# A minibinder against an N-acetyltransferase domain

The target is an N-acetyltransferase domain-containing protein. Its site comprises a helix bearing valines and glutamates, a short stretch of strand, and neighbouring loops.

Target sequence: MITYEWRGRFENVEVNVLHAEGFDHPVLDRDDWWAQVNRHSLGWVCARQDDELVGFVNVAWDGACHAFVLDTLVTSAVRRRGVGRQLIVHATEHARAAGCEWLHVDFDPHLRPFYFDSCGFRPTDAGLIALR

Starting binder, 73 residues: MTPLERLNEALLDYRERMHAAPTAEAKLAVVAESQERISGLPGEERRTRLLRLLGRSRRALEAGNTDVYAPHR

All structures and outcomes here are computed, not measured. Each mutant is built on and compared with the incumbent, the best design so far. Residues belong to the binder unless assigned to the target.

## Arg49→Glu

Arg49, in helix 3, lies against target Val13, Glu14 and Val17 and forms salt bridges with target Glu14 and Glu52. In silico, the mutation should raise affinity, and the mutant becomes the incumbent.

Glu49 keeps the packing, despite the like charge of target Glu14. Target Glu52 now pairs with Arg56 and Arg59 instead of Arg49 and Arg52, a rearrangement that may outweigh the repulsion.

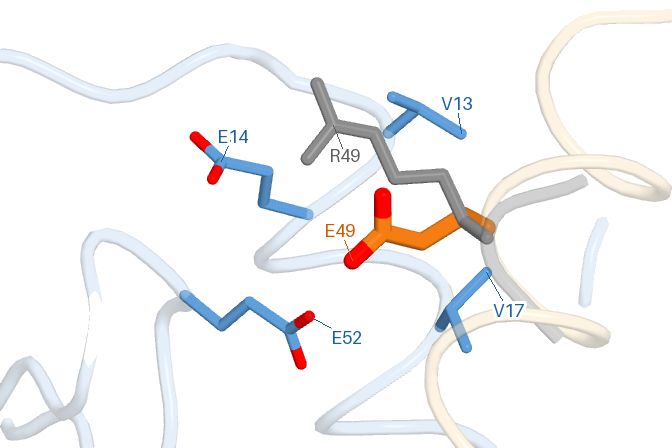
Arg49→Glu, with the old side chain gray, the new one orange, and target Val13, Glu14, Val17 and Glu52 blue. Dashes in these pictures mark polar contacts in a single prediction; the discussion ignores those that don't recur across predictions.

## Arg46→Ile/Glu49→Ala

Arg46, in helix 3, touches target Val13 and hydrogen-bonds to the backbone of target Leu28; Glu49 covers the target helix. The pair seems to diminish predicted affinity.

Ile46 reaches target Val13, Val27 and Asp29, but Ala49 retains only target Val17. Reduced packing at position 49 may contribute.

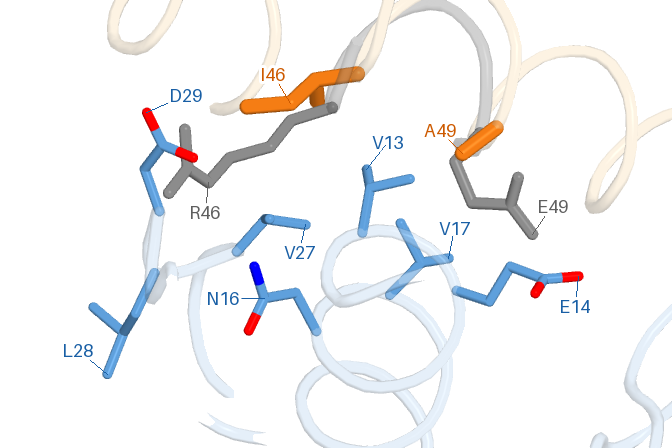
Arg46→Ile/Glu49→Ala with target Val13, Glu14, Val17 and Leu28.

## Arg46→Val/Leu53→Asn

Arg46 contacts target Val13 and Leu28, while Leu53, two turns along, rests on target Val17 and Glu21. With these mutations, the modelled binder ends up binding better, and both are carried forward.

Val46 keeps target Val13, and Asn53 hydrogen-bonds to target Glu21 and Thr75. An amide plausibly suits these polar groups better than leucine, though neither mutation is tested alone.

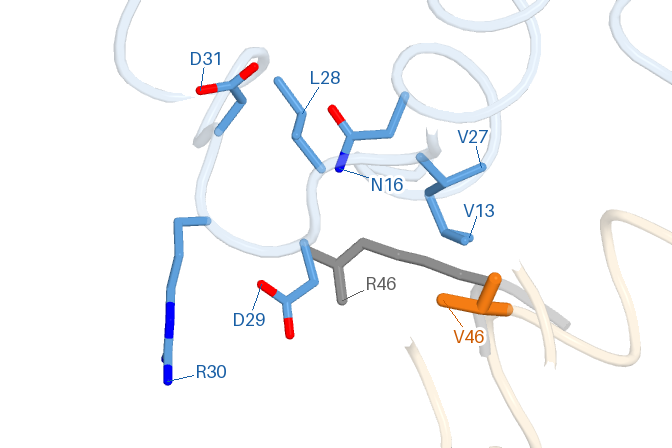
Arg46→Val with target Val13, Val27 and Leu28.

## Asn8→Val/Arg15→Lys/Glu45→Val

In helix 1, Asn8 hydrogen-bonds to the backbone of target Val27 and Arg15 pairs with target Asp24. Glu45, in helix 3, touches target Val13. In silico, this combination should sharply lower affinity.

The binder cannot be placed reliably. Valine lacks asparagine's amide and lysine offers fewer hydrogen bonds than arginine, but the cause remains uncertain.

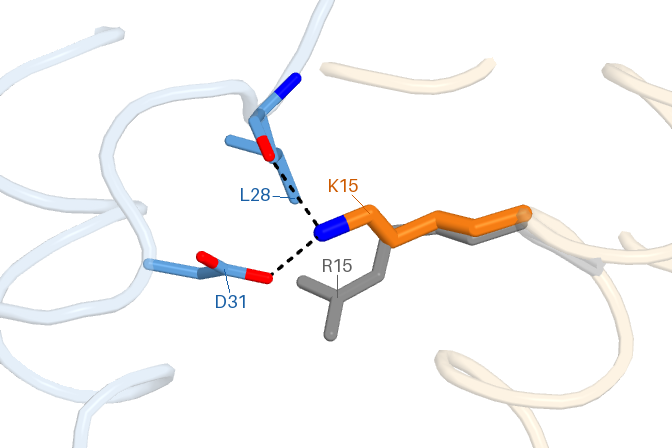
Arg15→Lys with target Leu28 and Asp31, the incumbent overlaid on the mutant's pose.

## Asn8→Tyr/Glu45→Arg

Asn8 lies along target Pro26 and Val27, and Glu45 sits near the like-charged target Glu11. Replacing both seems to diminish computed affinity greatly.

Arg45 gains a salt bridge to target Glu11, but Tyr8 shifts to target Leu28, giving up the backbone hydrogen bond. The ring may fit this loop poorly.

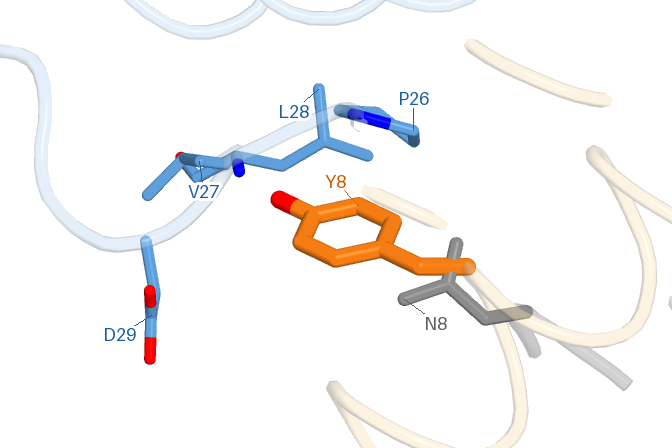
Asn8→Tyr with target Pro26, Val27 and Leu28.

## Asn53→Gln/Ser57→Leu/Tyr69→Gln

Asn53 bridges target Glu21 and Thr75, nearby Ser57 grazes target Ala77, and Tyr69, in the C-terminal loop, holds target Ser76. Here the binder is predicted to end up binding far worse.

No dependable arrangement emerges. Larger side chains on helix 3 may crowd the site, or the tyrosine ring may be missed.

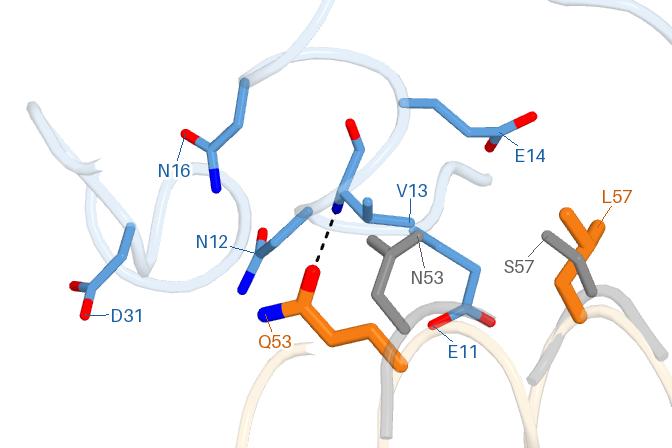
Asn53→Gln/Ser57→Leu with target Glu11, Val13 and Glu14, the incumbent overlaid on the mutant's pose.

## Leu11→Phe/Ala70→Pro/His72→Arg

Leu11, in helix 1, brushes target Val27. In the terminal loop, Ala70 has no lasting partner and His72 skims target Arg79 and Arg80. In silico, the three mutations should raise affinity, and all join the incumbent.

Phe11 lies against target Val17 and Glu21, Pro70 meets target Arg79, and Arg72 pairs with target Asp24. Each turns a marginal position into a contact, so the gain may be shared.

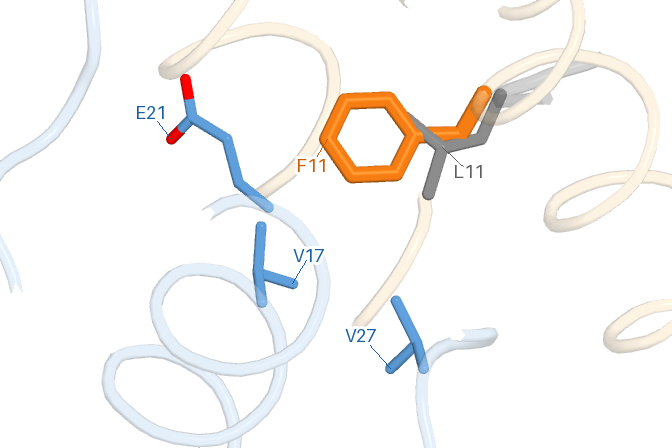
Leu11→Phe with target Val17, Glu21 and Val27.

## Arg15→Thr/Asn65→Gln/Tyr69→Lys

Arg15 pairs with target Asp24, while loop residues Asn65 and Tyr69 hydrogen-bond to target Ala77 and Glu21, respectively. The set seems to diminish modelled affinity severely.

The mutant's position is unresolved, perhaps because polar contacts on helix 1 and the loop are disturbed together.

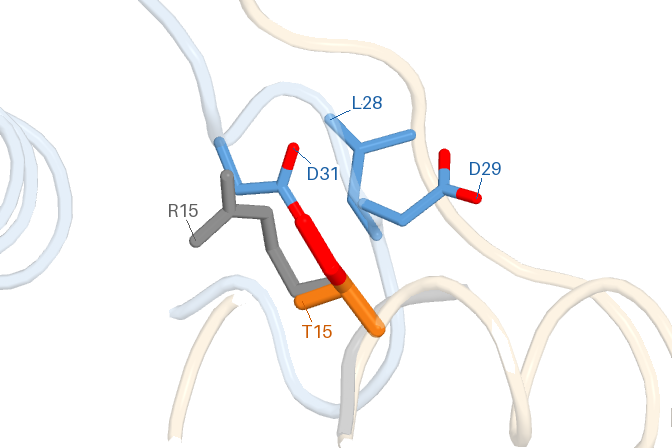
Arg15→Thr with target Leu28, Asp29 and Asp31, the incumbent overlaid on the mutant's pose.

## Leu12→His/Asn53→Tyr/Val68→Gln

Leu12 lightly meets target Asp24, Asn53 bonds to target Glu21 and Thr75, and Val68 grazes target Ser76 and Ala77. As for this trio, the binder ends up with far weaker predicted binding.

His12 finds no stable partner, while Gln68 settles against the target loop. Tyr53 still bonds to target Glu21 but loses target Thr75, and its bulk may push Phe11 off that glutamate.

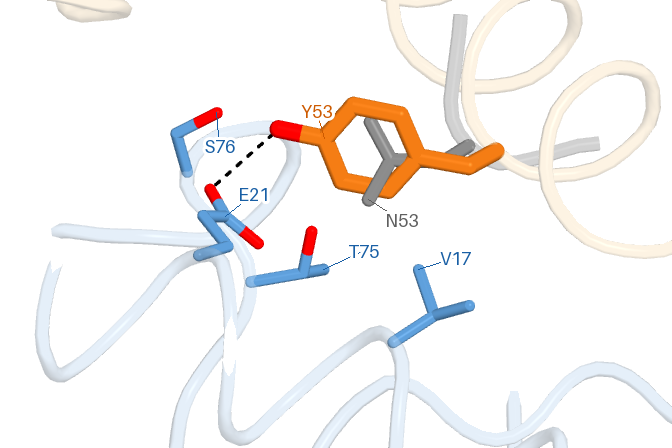
Asn53→Tyr with target Val17, Glu21 and Thr75.

## Leu4→Met/Val68→Ala

Leu4, early in helix 1, touches target Asp29; Val68 only skirts target Ser76 and Ala77. In silico, the pair should not appreciably alter affinity, and the incumbent stays.

Met4 adds target Val27 and Ala68 meets target Ser76, but Asn65 loses its hydrogen bond. Small gains and losses probably cancel.

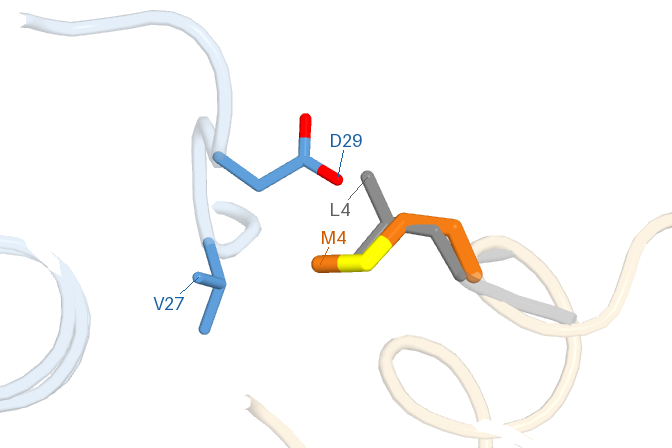
Leu4→Met with target Val27 and Asp29.

## Glu49→Lys

Glu49 rests on target Val13, Glu14 and Val17, placing two negative charges close together. The charge reversal seems to diminish predicted affinity greatly.

Lys49 forms a salt bridge with target Glu11 but leaves target Val17. Meanwhile Asn8 loses its hydrogen bond and Arg15 its salt bridge. A locally attractive pairing may draw the binder out of register.

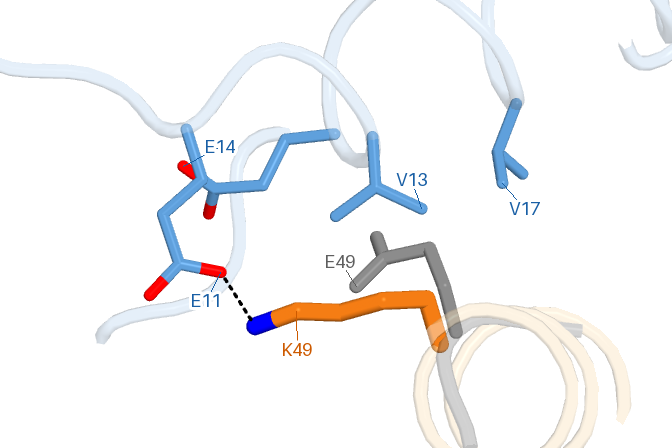
Glu49→Lys with target Glu11, Val13, Glu14 and Val17.

## Arg15→Asn

Arg15 lies across target Glu21 and pairs with target Asp24. With asparagine there, the modelled binder ends up binding worse.

Asn15 scarcely reaches either residue, and Asn53 and Tyr69 each lose a hydrogen bond. This lone mutation suggests that arginine's length and charge suit the acidic patch and steady neighbouring contacts.

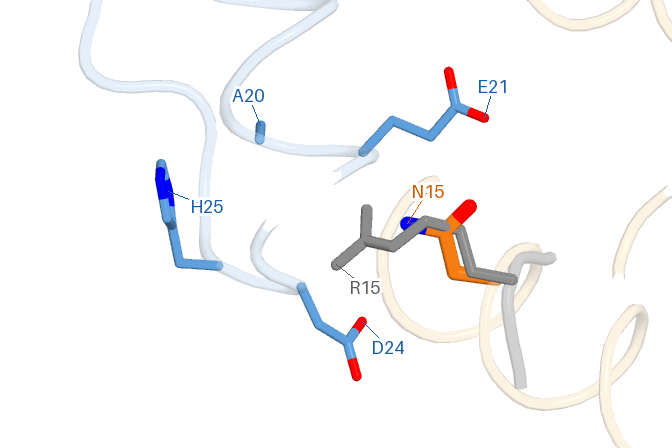
Arg15→Asn with target Ala20, Glu21 and Asp24.

## Leu4→Val/Pro70→Asn

Leu4 contacts target Asp29, and Pro70 leans on target Arg79. In silico, these mutations should lower affinity.

Val4 keeps its partner, whereas Asn70 has none and Asp67 loses its backbone hydrogen bond to target Arg79. Proline's rigidity may help shape the loop.

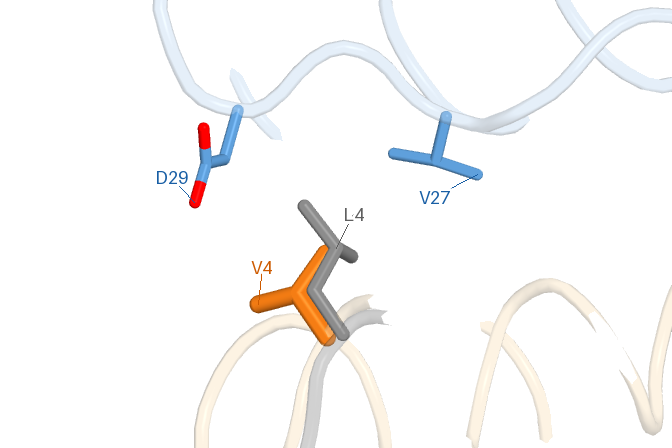
Leu4→Val with target Val27 and Asp29.

## Phe11→Trp/Arg15→Met

Phe11 covers target Val17 and Glu21, one turn from Arg15 and its salt bridge to target Asp24. The double mutation seems to diminish computed affinity steeply.

The modelled complex is too uncertain to interpret. Methionine cannot form the salt bridge, and tryptophan may be too large.

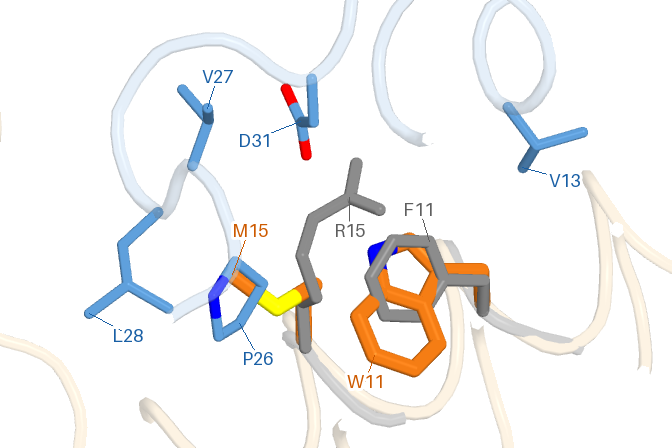
Phe11→Trp/Arg15→Met with target Val13, Pro26 and Leu28, the incumbent overlaid on the mutant's pose.

## Leu50→Met/Ser57→Asn/Asp67→Arg

In helix 3, Leu50 touches target Val17 and Ser57 brushes target Ala77; in the loop, Asp67 pairs with target Arg80. As for these mutations, the binder is expected to end up binding far worse.

Met50 moves to target Val27, Asn57 remains peripheral, and Arg67 sets a positive charge beside target Arg80. Exchanging attraction for repulsion is a likely contributor.

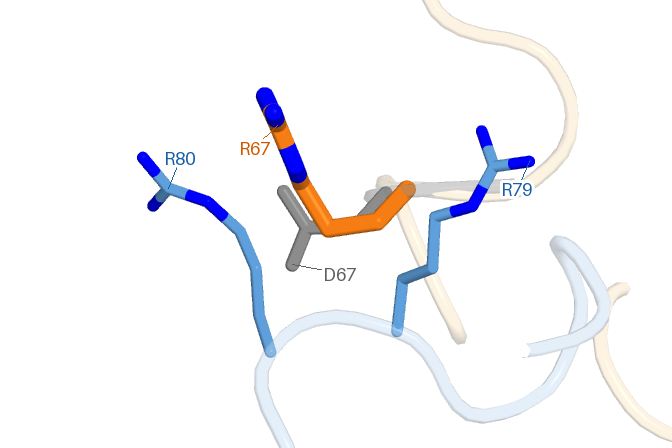
Asp67→Arg with target Arg79 and Arg80.

## Glu49→Asp/Arg59→Ser/Asp67→Arg

Glu49 lies on the target helix, while Arg59 and Asp67 pair with target Glu52 and Arg80, respectively. In silico, the combination should lower affinity drastically.

No trustworthy binding geometry results. Removing two salt bridges could account for this, leaving the effect of the shorter Asp49 unknown.

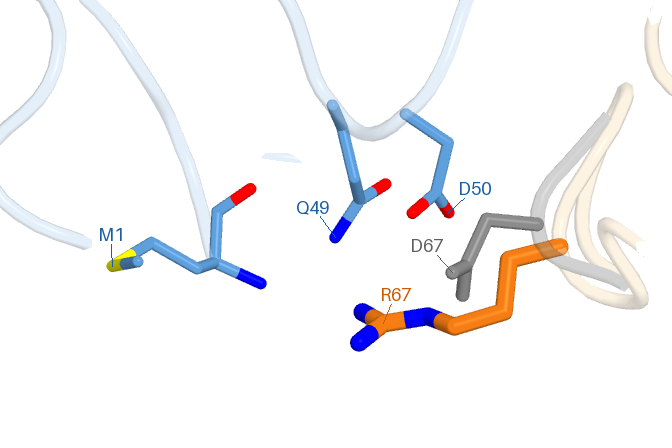
Asp67→Arg with target Met1, Gln49 and Asp50, the incumbent overlaid on the mutant's pose.

## Glu49→Pro/Ala60→Gly

Glu49 spans target Val13, Glu14 and Val17, and Ala60, later in helix 3, meets target Ala77. The pair seems to diminish predicted affinity by a wide margin.

Pro49 retains only target Val13, and Gly60 makes no persistent contact. Both residues tend to destabilize helices, which probably compounds the lost packing.

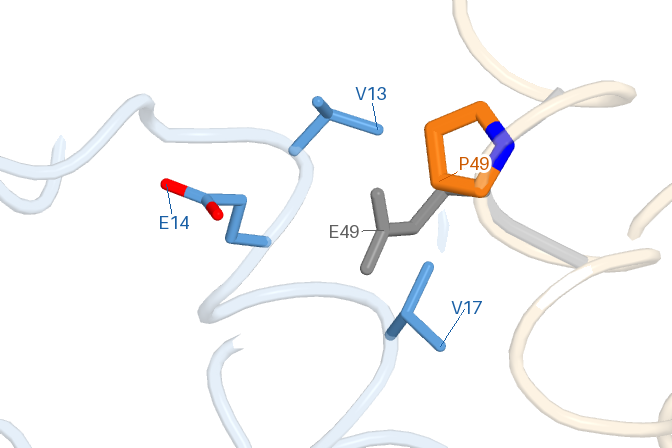
Glu49→Pro with target Val13, Glu14 and Val17.

## The resulting design and the target's preferences

The best of the series is the incumbent formed by Leu11→Phe/Ala70→Pro/His72→Arg, which also carries Arg49→Glu and Arg46→Val/Leu53→Asn. It ranks far above the start in predicted binding, with a confidently modelled interface.

Final sequence: MTPLERLNEAFLDYRERMHAAPTAEAKLAVVAESQERISGLPGEEVRTELLRNLGRSRRALEAGNTDVYPPRR

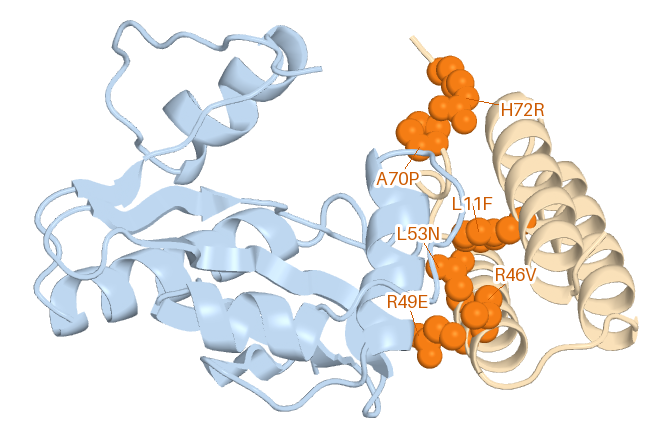
The final complex, with the target pale blue, the binder pale orange, and side chains that differ from the start as orange spheres.

On helix 1, the predictions favor a small amide at position 8 for the backbone of target Val27, phenylalanine at 11 over target Val17, and arginine at 15 for target Asp24. On helix 3, they favor valine at 46, glutamate at 49 and leucine at 50 against the target's valines, asparagine at 53 between target Glu21 and Thr75, and arginines at 56 and 59 for target Glu52. In the loop, they favor Asp67 opposite target Arg80, Tyr69 on target Glu21 and Ser76, Pro70 against target Arg79, and Arg72 beside target Asp24.

Only the preferences at 15 and 49 rest on single mutations; the rest are inferred from combinations and contacts. With that caution, the predictions argue against replacing Arg15, placing positive charge at 49 or 67, enlarging residues 8 or 53, and putting proline or glycine into helix 3.